Engineer: How does a small helical binder grip a site that mixes exposed tryptophan and other greasy side chains with lysines, arginines and open backbone? The target is a DUF1801 domain-containing protein from Kordiimonas.

Target sequence: MTIKPETVSAIMPAGFSTAVDKFLAALTHPRMADINVVRQPILAAHEELTEQVKWNAPSFCIDGDDRITMRLQPKAQVQVILHCGARAKTREGFSFDDPDRLARWIKPDRGVVDFRDQEDIATKQNAFACLVRRWAIATR

Starting minibinder, 65 residues: MSEAVIRRFRRFVRERFAEERARGVAPEEIADALIDVGGGNYDGFLSYREQARVIREEFERVVRQ

Predicted structure:
Amino acid sequence: MTIKPETVSAIMPAGFSTAVDKFLAALTHPRMADINVVRQPILAAHEELTEQVKWNAPSFCIDGDDRITMRLQPKAQVQVILHCGARAKTREGFSFDDPDRLARWIKPDRGVVDFRDQEDIATKQNAFACLVRRWAIATR
Amino acid sequence: MSEAVIRRFRRFVRERFAEERARGVAPEEIADALIDVGGGNYDGFLSYREQARVIREEFERVVRQ
Repeated sequence: MTIKPETVSAIMPAGFSTAVDKFLAALTHPRMADINVVRQPILAAHEELTEQVKWNAPSFCIDGDDRITMRLQPKAQVQVILHCGARAKTREGFSFDDPDRLARWIKPDRGVVDFRDQEDIATKQNAFACLVRRWAIATR
Repeated sequence: MSEAVIRRFRRFVRERFAEERARGVAPEEIADALIDVGGGNYDGFLSYREQARVIREEFERVVRQ
């Protein structure tokens, strides 16, 4: 009887999908721990959010509708895109408040949060958890 | 640029068009999302110009149908 390496993976927070874990394991990225730390508050943001590999990255959807996608390229980048995927036009009149200016907003319904390093993650983490929760609720 | 990377990106683009078209999304909106969301995850592999070319080619293929 031996403890298999996958037992360590099984202690990851609830909601982590095997498909995304496999995708990340195949991805040569120097900041894998940072990626997983950022994943946690996204999956915790709303009970209906599910994780899948989409857009060549971990993507988080409600009933198959895109809401949050990580951007992990080039090389060491760790960013989170708040978006509504290809259905952005269904959000006419949409507005969303980012009082901490945590994201850079390219469009009213598309914002990008950048995490430069571990210290930046720690600094932003509480505001980020709040932001993604509000985003998931606002775009449901 | 590697031919294999271009083929993987083209397959990815085709899959995004097929899936989003099945959900009723207009081809123009799919192309825009590919440039904004999907393309960013290929920046280290393909230039923006190469990505845009592949996306345009698939868009034209889809609208000819």

Analyst: It has to cover the nonpolar surface while giving the polar groups partners. Every structure and binding effect here is computed by a model, not measured. The starting design is our first reference, and changes always refer to the binder.

Engineer: Does I30L+D36N+V37Y gain or lose affinity?

Analyst: It loses heavily in the prediction, with no reliable pose. All three sit in helix 2. I30 grazes target A86, D36 forms salt bridges with target K107 and R110, and V37 packs against target W55, T69, I81 and H83. Asparagine gives up the charge and tyrosine may crowd that patch.

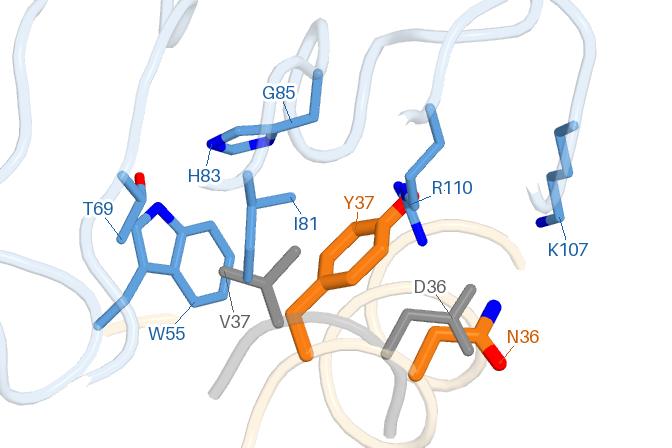
V37Y and D36N overlaid on the reference pose near target W55, I81, K107 and R110, with old side chains gray, new ones orange and target residues blue. In every panel, a dashed line is a polar contact in that particular model; some don't hold up in repeat predictions, and the text doesn't count them.

Engineer: Which way does V25D+I30Y+G44I shift affinity?

Analyst: Sharply downward, the model suggests, and the placement becomes uncertain. Loop residue V25 rests on target A86 and R87, so aspartate removes a nonpolar contact. The other changes add bulk where the binder only brushes target A86 and P74.

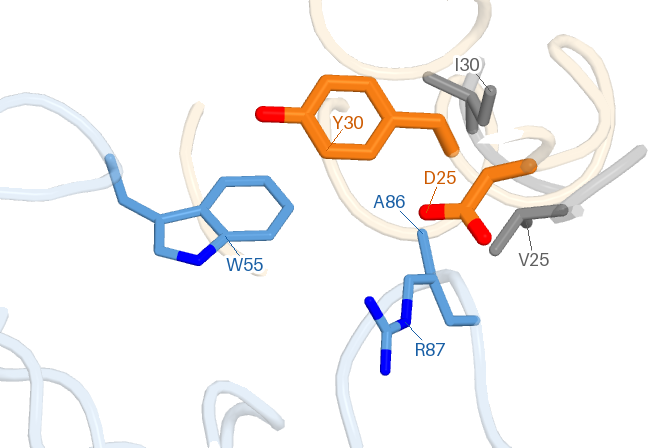
V25D and I30Y beside target W55, A86 and R87.

Engineer: Is V25I+I30W+G40H neutral for binding?

Analyst: No, it is predicted to be very detrimental. Loop residue G40 skims target R71 and Q73, and histidine might cost space or backbone freedom there. All three side chains grow, but without a dependable pose I can't locate a clash.

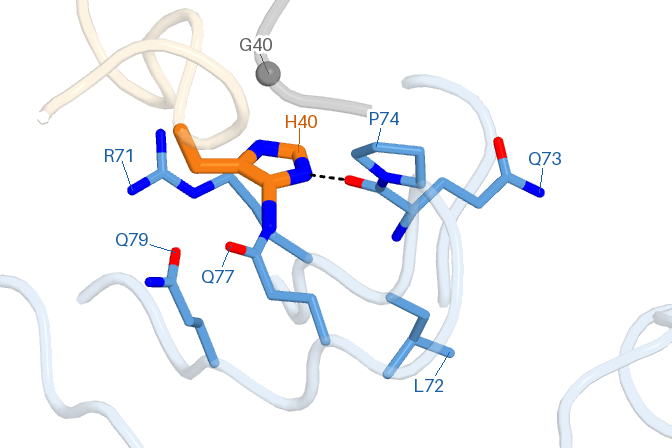
G40H near target R71, L72 and Q73.

Engineer: Does binding drop with F12W+E29D+N41P?

Analyst: Yes, predicted binding drops steeply, and no clear pose emerges. F12 in helix 1 lies on target W55 and N56, while E29 in helix 2 just reaches target A86. Loop residue N41 hydrogen-bonds to the backbone of target W55, M70 and L72, bonds that proline cannot supply.

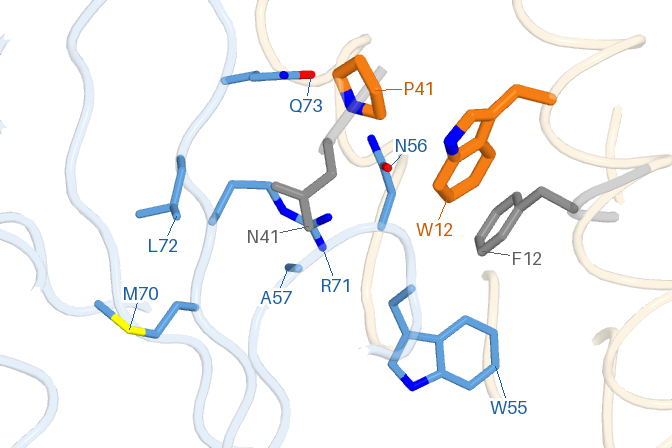
N41P and F12W around target W55, N56, M70 and L72.

Engineer: V37K+N41H+Y42F: keep or toss?

Analyst: Toss; modelled binding is far worse and the docking is unsettled. Lysine brings charge into V37's largely nonpolar patch, and histidine may not reproduce N41's backbone bonds. Loop residue Y42, which leans on target N56, also loses its hydroxyl.

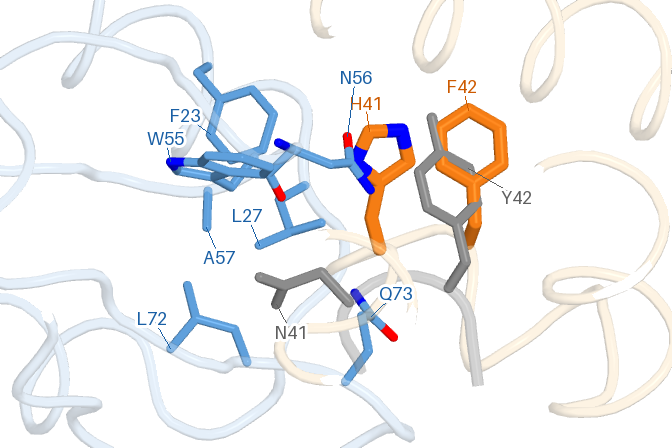
N41H and Y42F overlaid on the reference pose near target W55, N56 and L72.

Engineer: What happens when the binder carries R23S+E29L+V37Y?

Analyst: Binding probably deteriorates, though less severely than in the earlier variants. R23 in helix 1 pairs with target D65 and makes a backbone hydrogen bond with target R87. Serine cannot keep that salt bridge, and tyrosine may again be too large at 37, but the pose is too uncertain to tell.

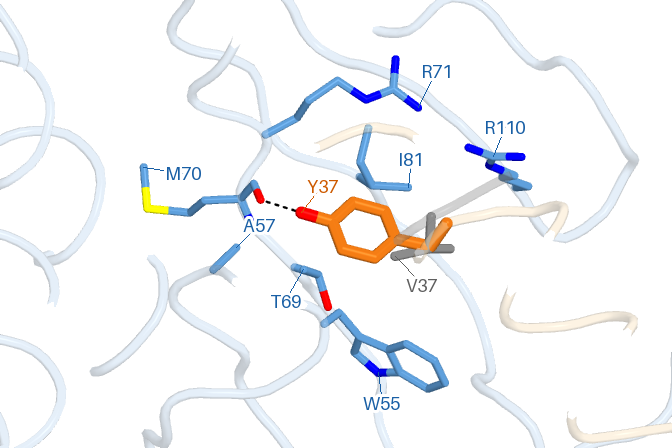
V37Y among target W55, T69, R71 and I81.

Engineer: Is E20L+I30M+Y42T a gain or a loss?

Analyst: A large predicted loss, without a trustworthy pose. E20 in helix 1 pairs with target K54 but also sits near the acidic target D66, so leucine removes both an attraction and a repulsion. Threonine takes away the ring that meets target N56, and methionine's part is unclear.

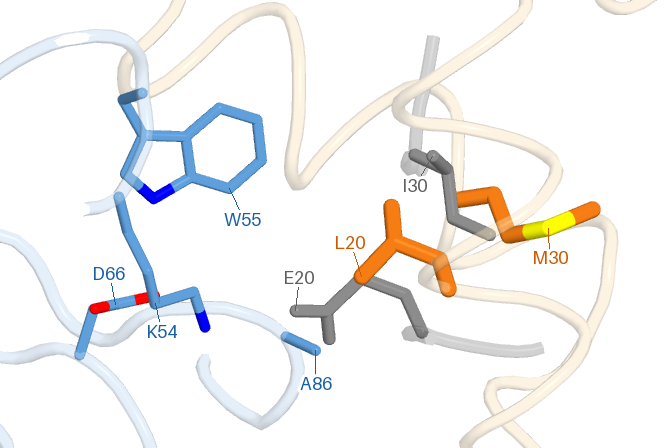
E20L and I30M near target K54, D66 and A86.

Engineer: Where does E20P+E29L+D36Q move affinity?

Analyst: It likely falls a long way, and the model finds no firm placement. Proline may disrupt helix 1, and glutamine cannot form D36's salt bridges with target K107 and R110. The variant removes three acids facing a rather basic site.

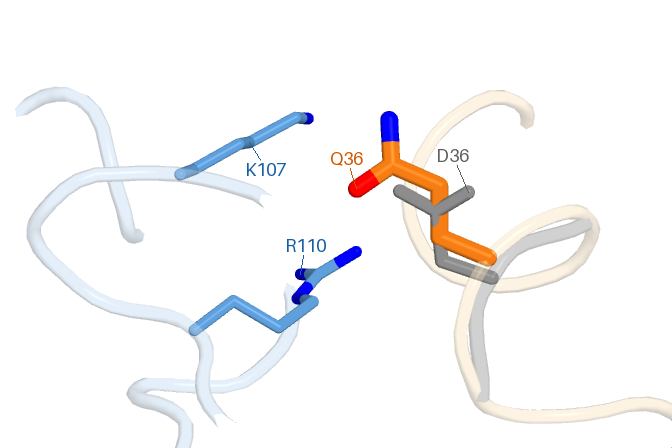
D36Q overlaid on the reference pose beside target K107 and R110.

Engineer: Does E20D+R23F+Y42H leave binding alone?

Analyst: No, it is computed to do serious harm, leaving the pose in doubt. Aspartate keeps the charge but may fall short of target K54, and phenylalanine cannot pair with target D65. Histidine also puts a smaller ring by target N56.

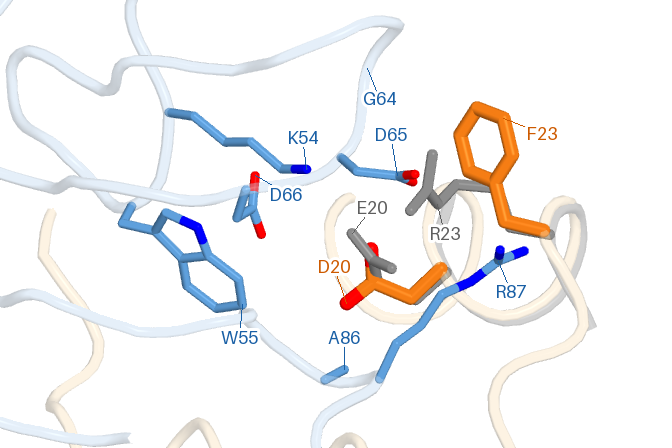
R23F and E20D overlaid on the reference pose near target K54, D65 and R87.

Engineer: Judge F12M+V37A+N41D: does binding fall?

Analyst: Yes, drastically in the model, with no convincing pose. Methionine removes the ring against target W55, and alanine probably underfills V37's patch. Aspartate has asparagine's shape but lacks the amide hydrogens to donate to backbone carbonyls.

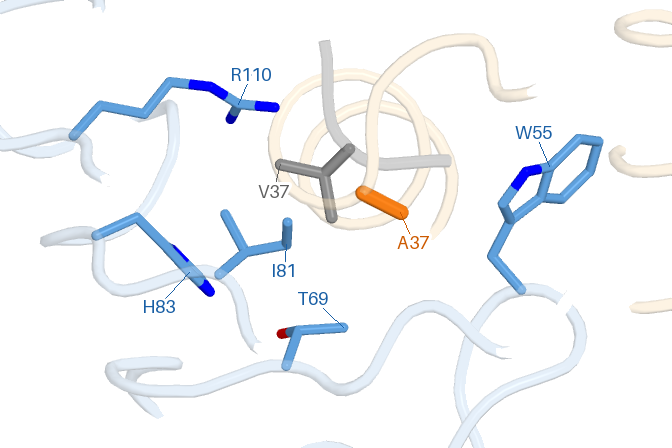
V37A facing target W55, T69, I81 and H83.

Engineer: Would you keep E15R+R23K+F45Y?

Analyst: No; predicted binding is much worse and the pose unresolved. E15 in helix 1 has no lasting target contact, lysine preserves the charge at 23, and loop residue F45, against target Q73, merely gains a hydroxyl. The old contacts don't explain so large a loss.

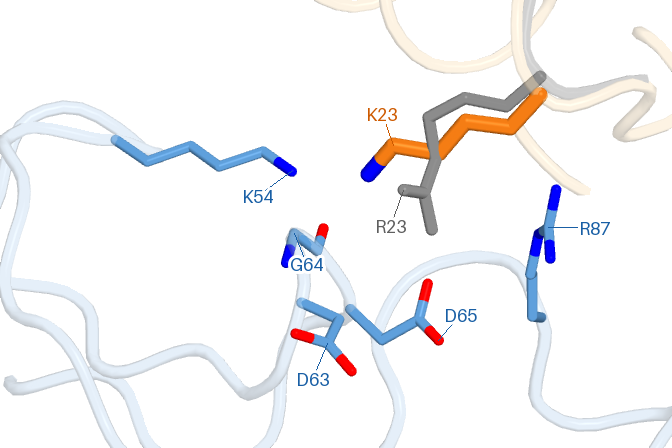
R23K overlaid on the reference pose near target K54, D65 and R87.

Engineer: How does binding respond to E29Q+I30L+Y42G?

Analyst: It probably deteriorates badly, and no reliable arrangement appears. The helix 2 changes affect only glancing contacts with target A86. Glycine removes Y42's packing on target N56 and may loosen the loop, though its share can't be separated.

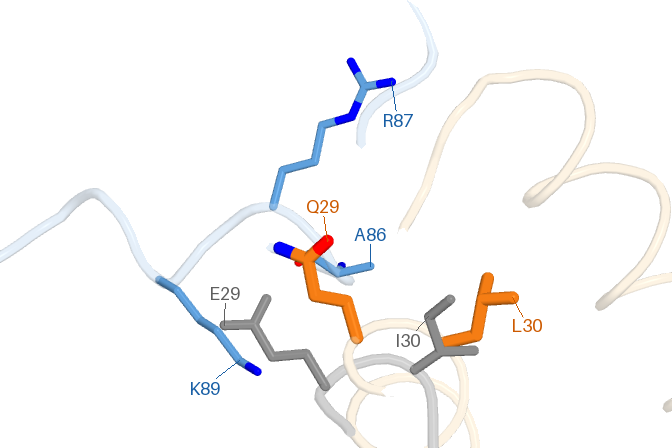
E29Q and I30L near target A86, R87 and K89.

Engineer: Does E29L+D36R+Y42Q gain affinity or lose it?

Analyst: It is expected to lose a great deal, and its position is uncertain. Arginine reverses the charge facing target K107 and R110, plausibly turning attraction into repulsion. The acid at 29 and the ring at 42 disappear too.

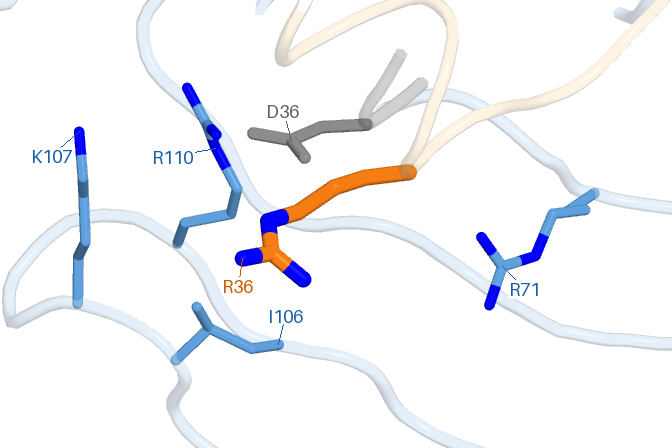
D36R beside target R71, K107 and R110.

Engineer: Predict the direction for V25T+E29D+N41P.

Analyst: Strongly downward in the model, with no settled pose. Threonine adds polarity against target A86 and R87, and the acid at 29 shortens. Proline again removes the amide that bonds to the target backbone, with no obvious substitute.

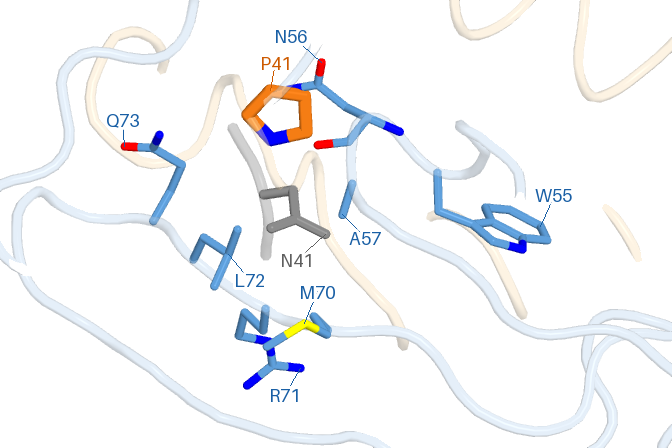
N41P overlaid on the reference pose near target W55, M70 and L72.

Engineer: Is R23K+E29D+A33F a neutral set of changes?

Analyst: No, it is predicted to be highly beneficial and becomes the reference. In helix 2, A33 touches target W55 and A86, whereas F33 also reaches H83, G85 and R110. D29 gains a salt bridge with target R91. K23 keeps the backbone bond to target R87 but drops the pairing with D65, and V37 no longer touches target W55.

The ring filling spare room is a plausible cause, especially as R23K and E29D each appear in losing variants, but nothing isolates it.

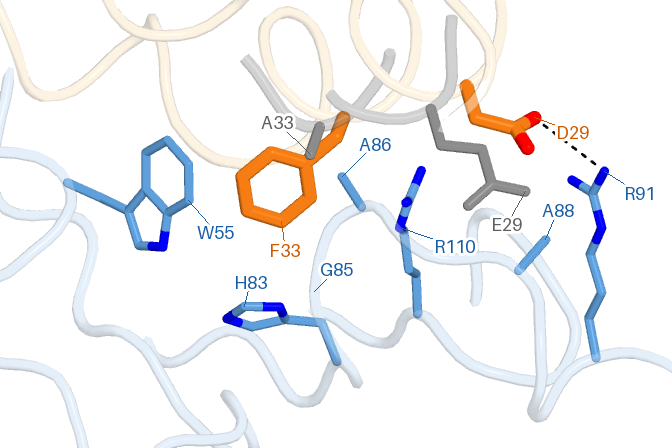
A33F and E29D near target W55, H83, A86 and R91.

Engineer: Against that reference, does binding drop with F12I+V37Q+N41H?

Analyst: Yes, the predicted drop is large and the pose becomes unreliable. Isoleucine removes the aromatic contact with target W55. Glutamine puts a polar group where V37 now meets target I81, H83 and R110, and histidine may disrupt N41's bonds to the backbone of target M70 and L72.

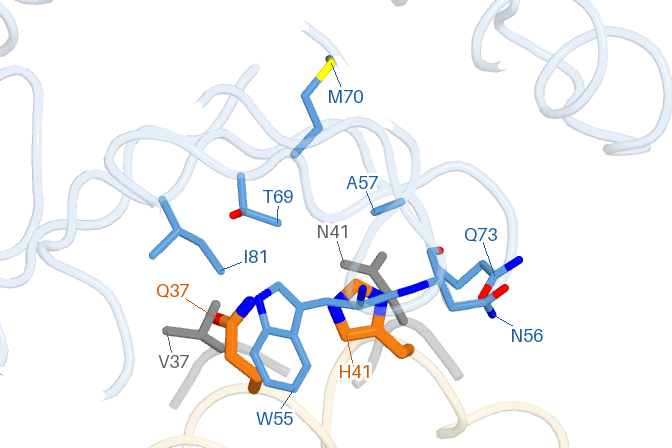
N41H and V37Q near target N56, T69, M70 and I81.

Engineer: G39N+N41P+F59L: keep or toss?

Analyst: Keep; predicted binding improves, making this the reference. The pose shifts, and loop position 39, previously without a steady contact, takes over N41's role. N39 hydrogen-bonds to the backbone of target W55, M70 and L72 and packs against N56, A57 and R71. P41 only brushes target N56 and Q73, and position 59 in helix 3 makes no stable contact either way. D36 loses its salt bridge to target K107.

I infer that proline is tolerated here because a replacement asparagine is available, which the earlier N41P variants lack.

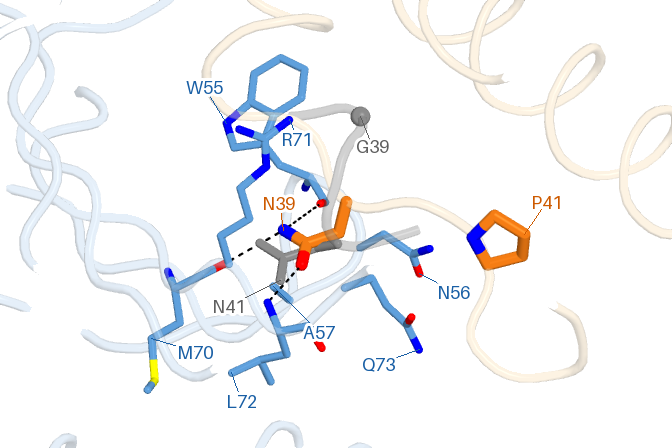
N41P and G39N near target W55, M70 and L72, with the old binder overlaid on the new pose.

Engineer: What does V25A+D32E+V37T do to binding?

Analyst: It probably weakens it. A25 keeps target R87 but loses A86, and T37 keeps target I81 but loses T69 and H83. In helix 2, E32 pairs with target K107 just as D32 does. Reduced nonpolar packing seems the likeliest cause, though the loop's backbone bonds also rearrange.

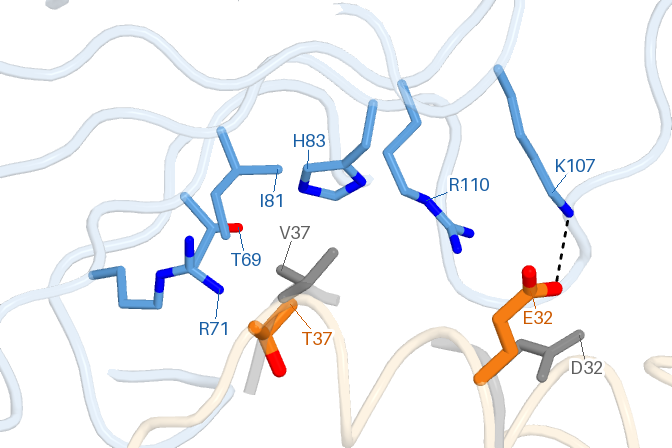
V37T and D32E near target T69, I81, H83 and K107.

Engineer: Does D32E+I35E+N39L gain or lose affinity?

Analyst: It loses substantially in the prediction. L39 still touches target W55 and R71, but N39's hydrogen bonds vanish. In helix 2, E35 loses I35's backbone bond to target R71, while E32 retains the K107 salt bridge. V37 also slips off target T69 and H83. Packing apparently cannot replace the amide, though the changes aren't tested separately.

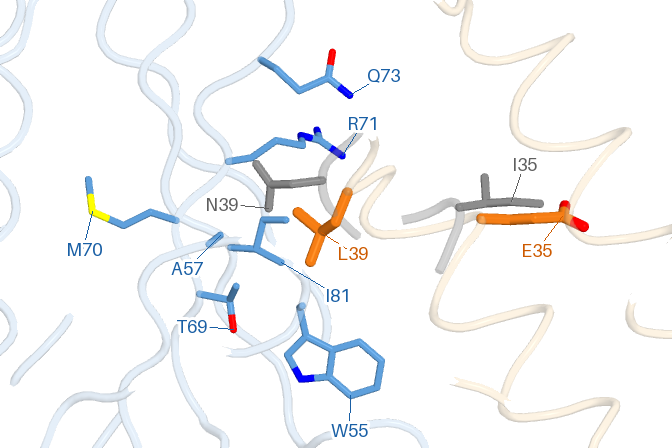
N39L and I35E near target W55, M70 and R71.

Engineer: Which design comes out best overall?

Analyst: The one carrying R23K+E29D+A33F+G39N+N41P+F59L. It is predicted to bind far better than the start, with a confidently modelled interface.

Final sequence: MSEAVIRRFRRFVRERFAEERAKGVAPEDIADFLIDVGNGPYDGFLSYREQARVIREELERVVRQ

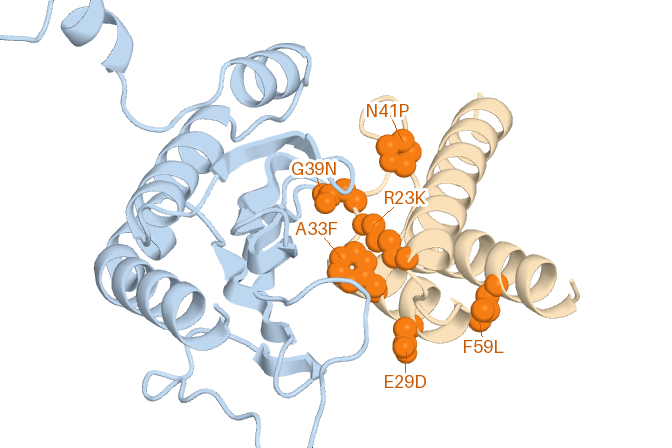
The whole final complex, with the target pale blue, the binder pale orange and side chains that differ from the start as orange spheres.

Engineer: So what does this target want from a binder?

Analyst: The predictions favor nonpolar cover around target W55, from binder F12, F33 and L34, with the ring at 33 extending to target H83, G85 and A86. They favor a compact valine at 37 against target T69, I81 and H83, and another at 25 against target A86 and R87.

The polar anchor is a loop asparagine, best placed at 39 in this series, bonding to the backbone of target W55, M70 and L72. Acids at binder 32 and 36 complement target K107 and R110. Binder Y42 ends up against target F23, L27, N56, L72 and Q73, and binder Y48 against target R71 and P74.

The predictions argue against removing the asparagine without a replacement, neutralizing or reversing the charge at 36, and making 37 bulky, tiny or polar. Since every variant combines changes, each single-position preference remains an inference.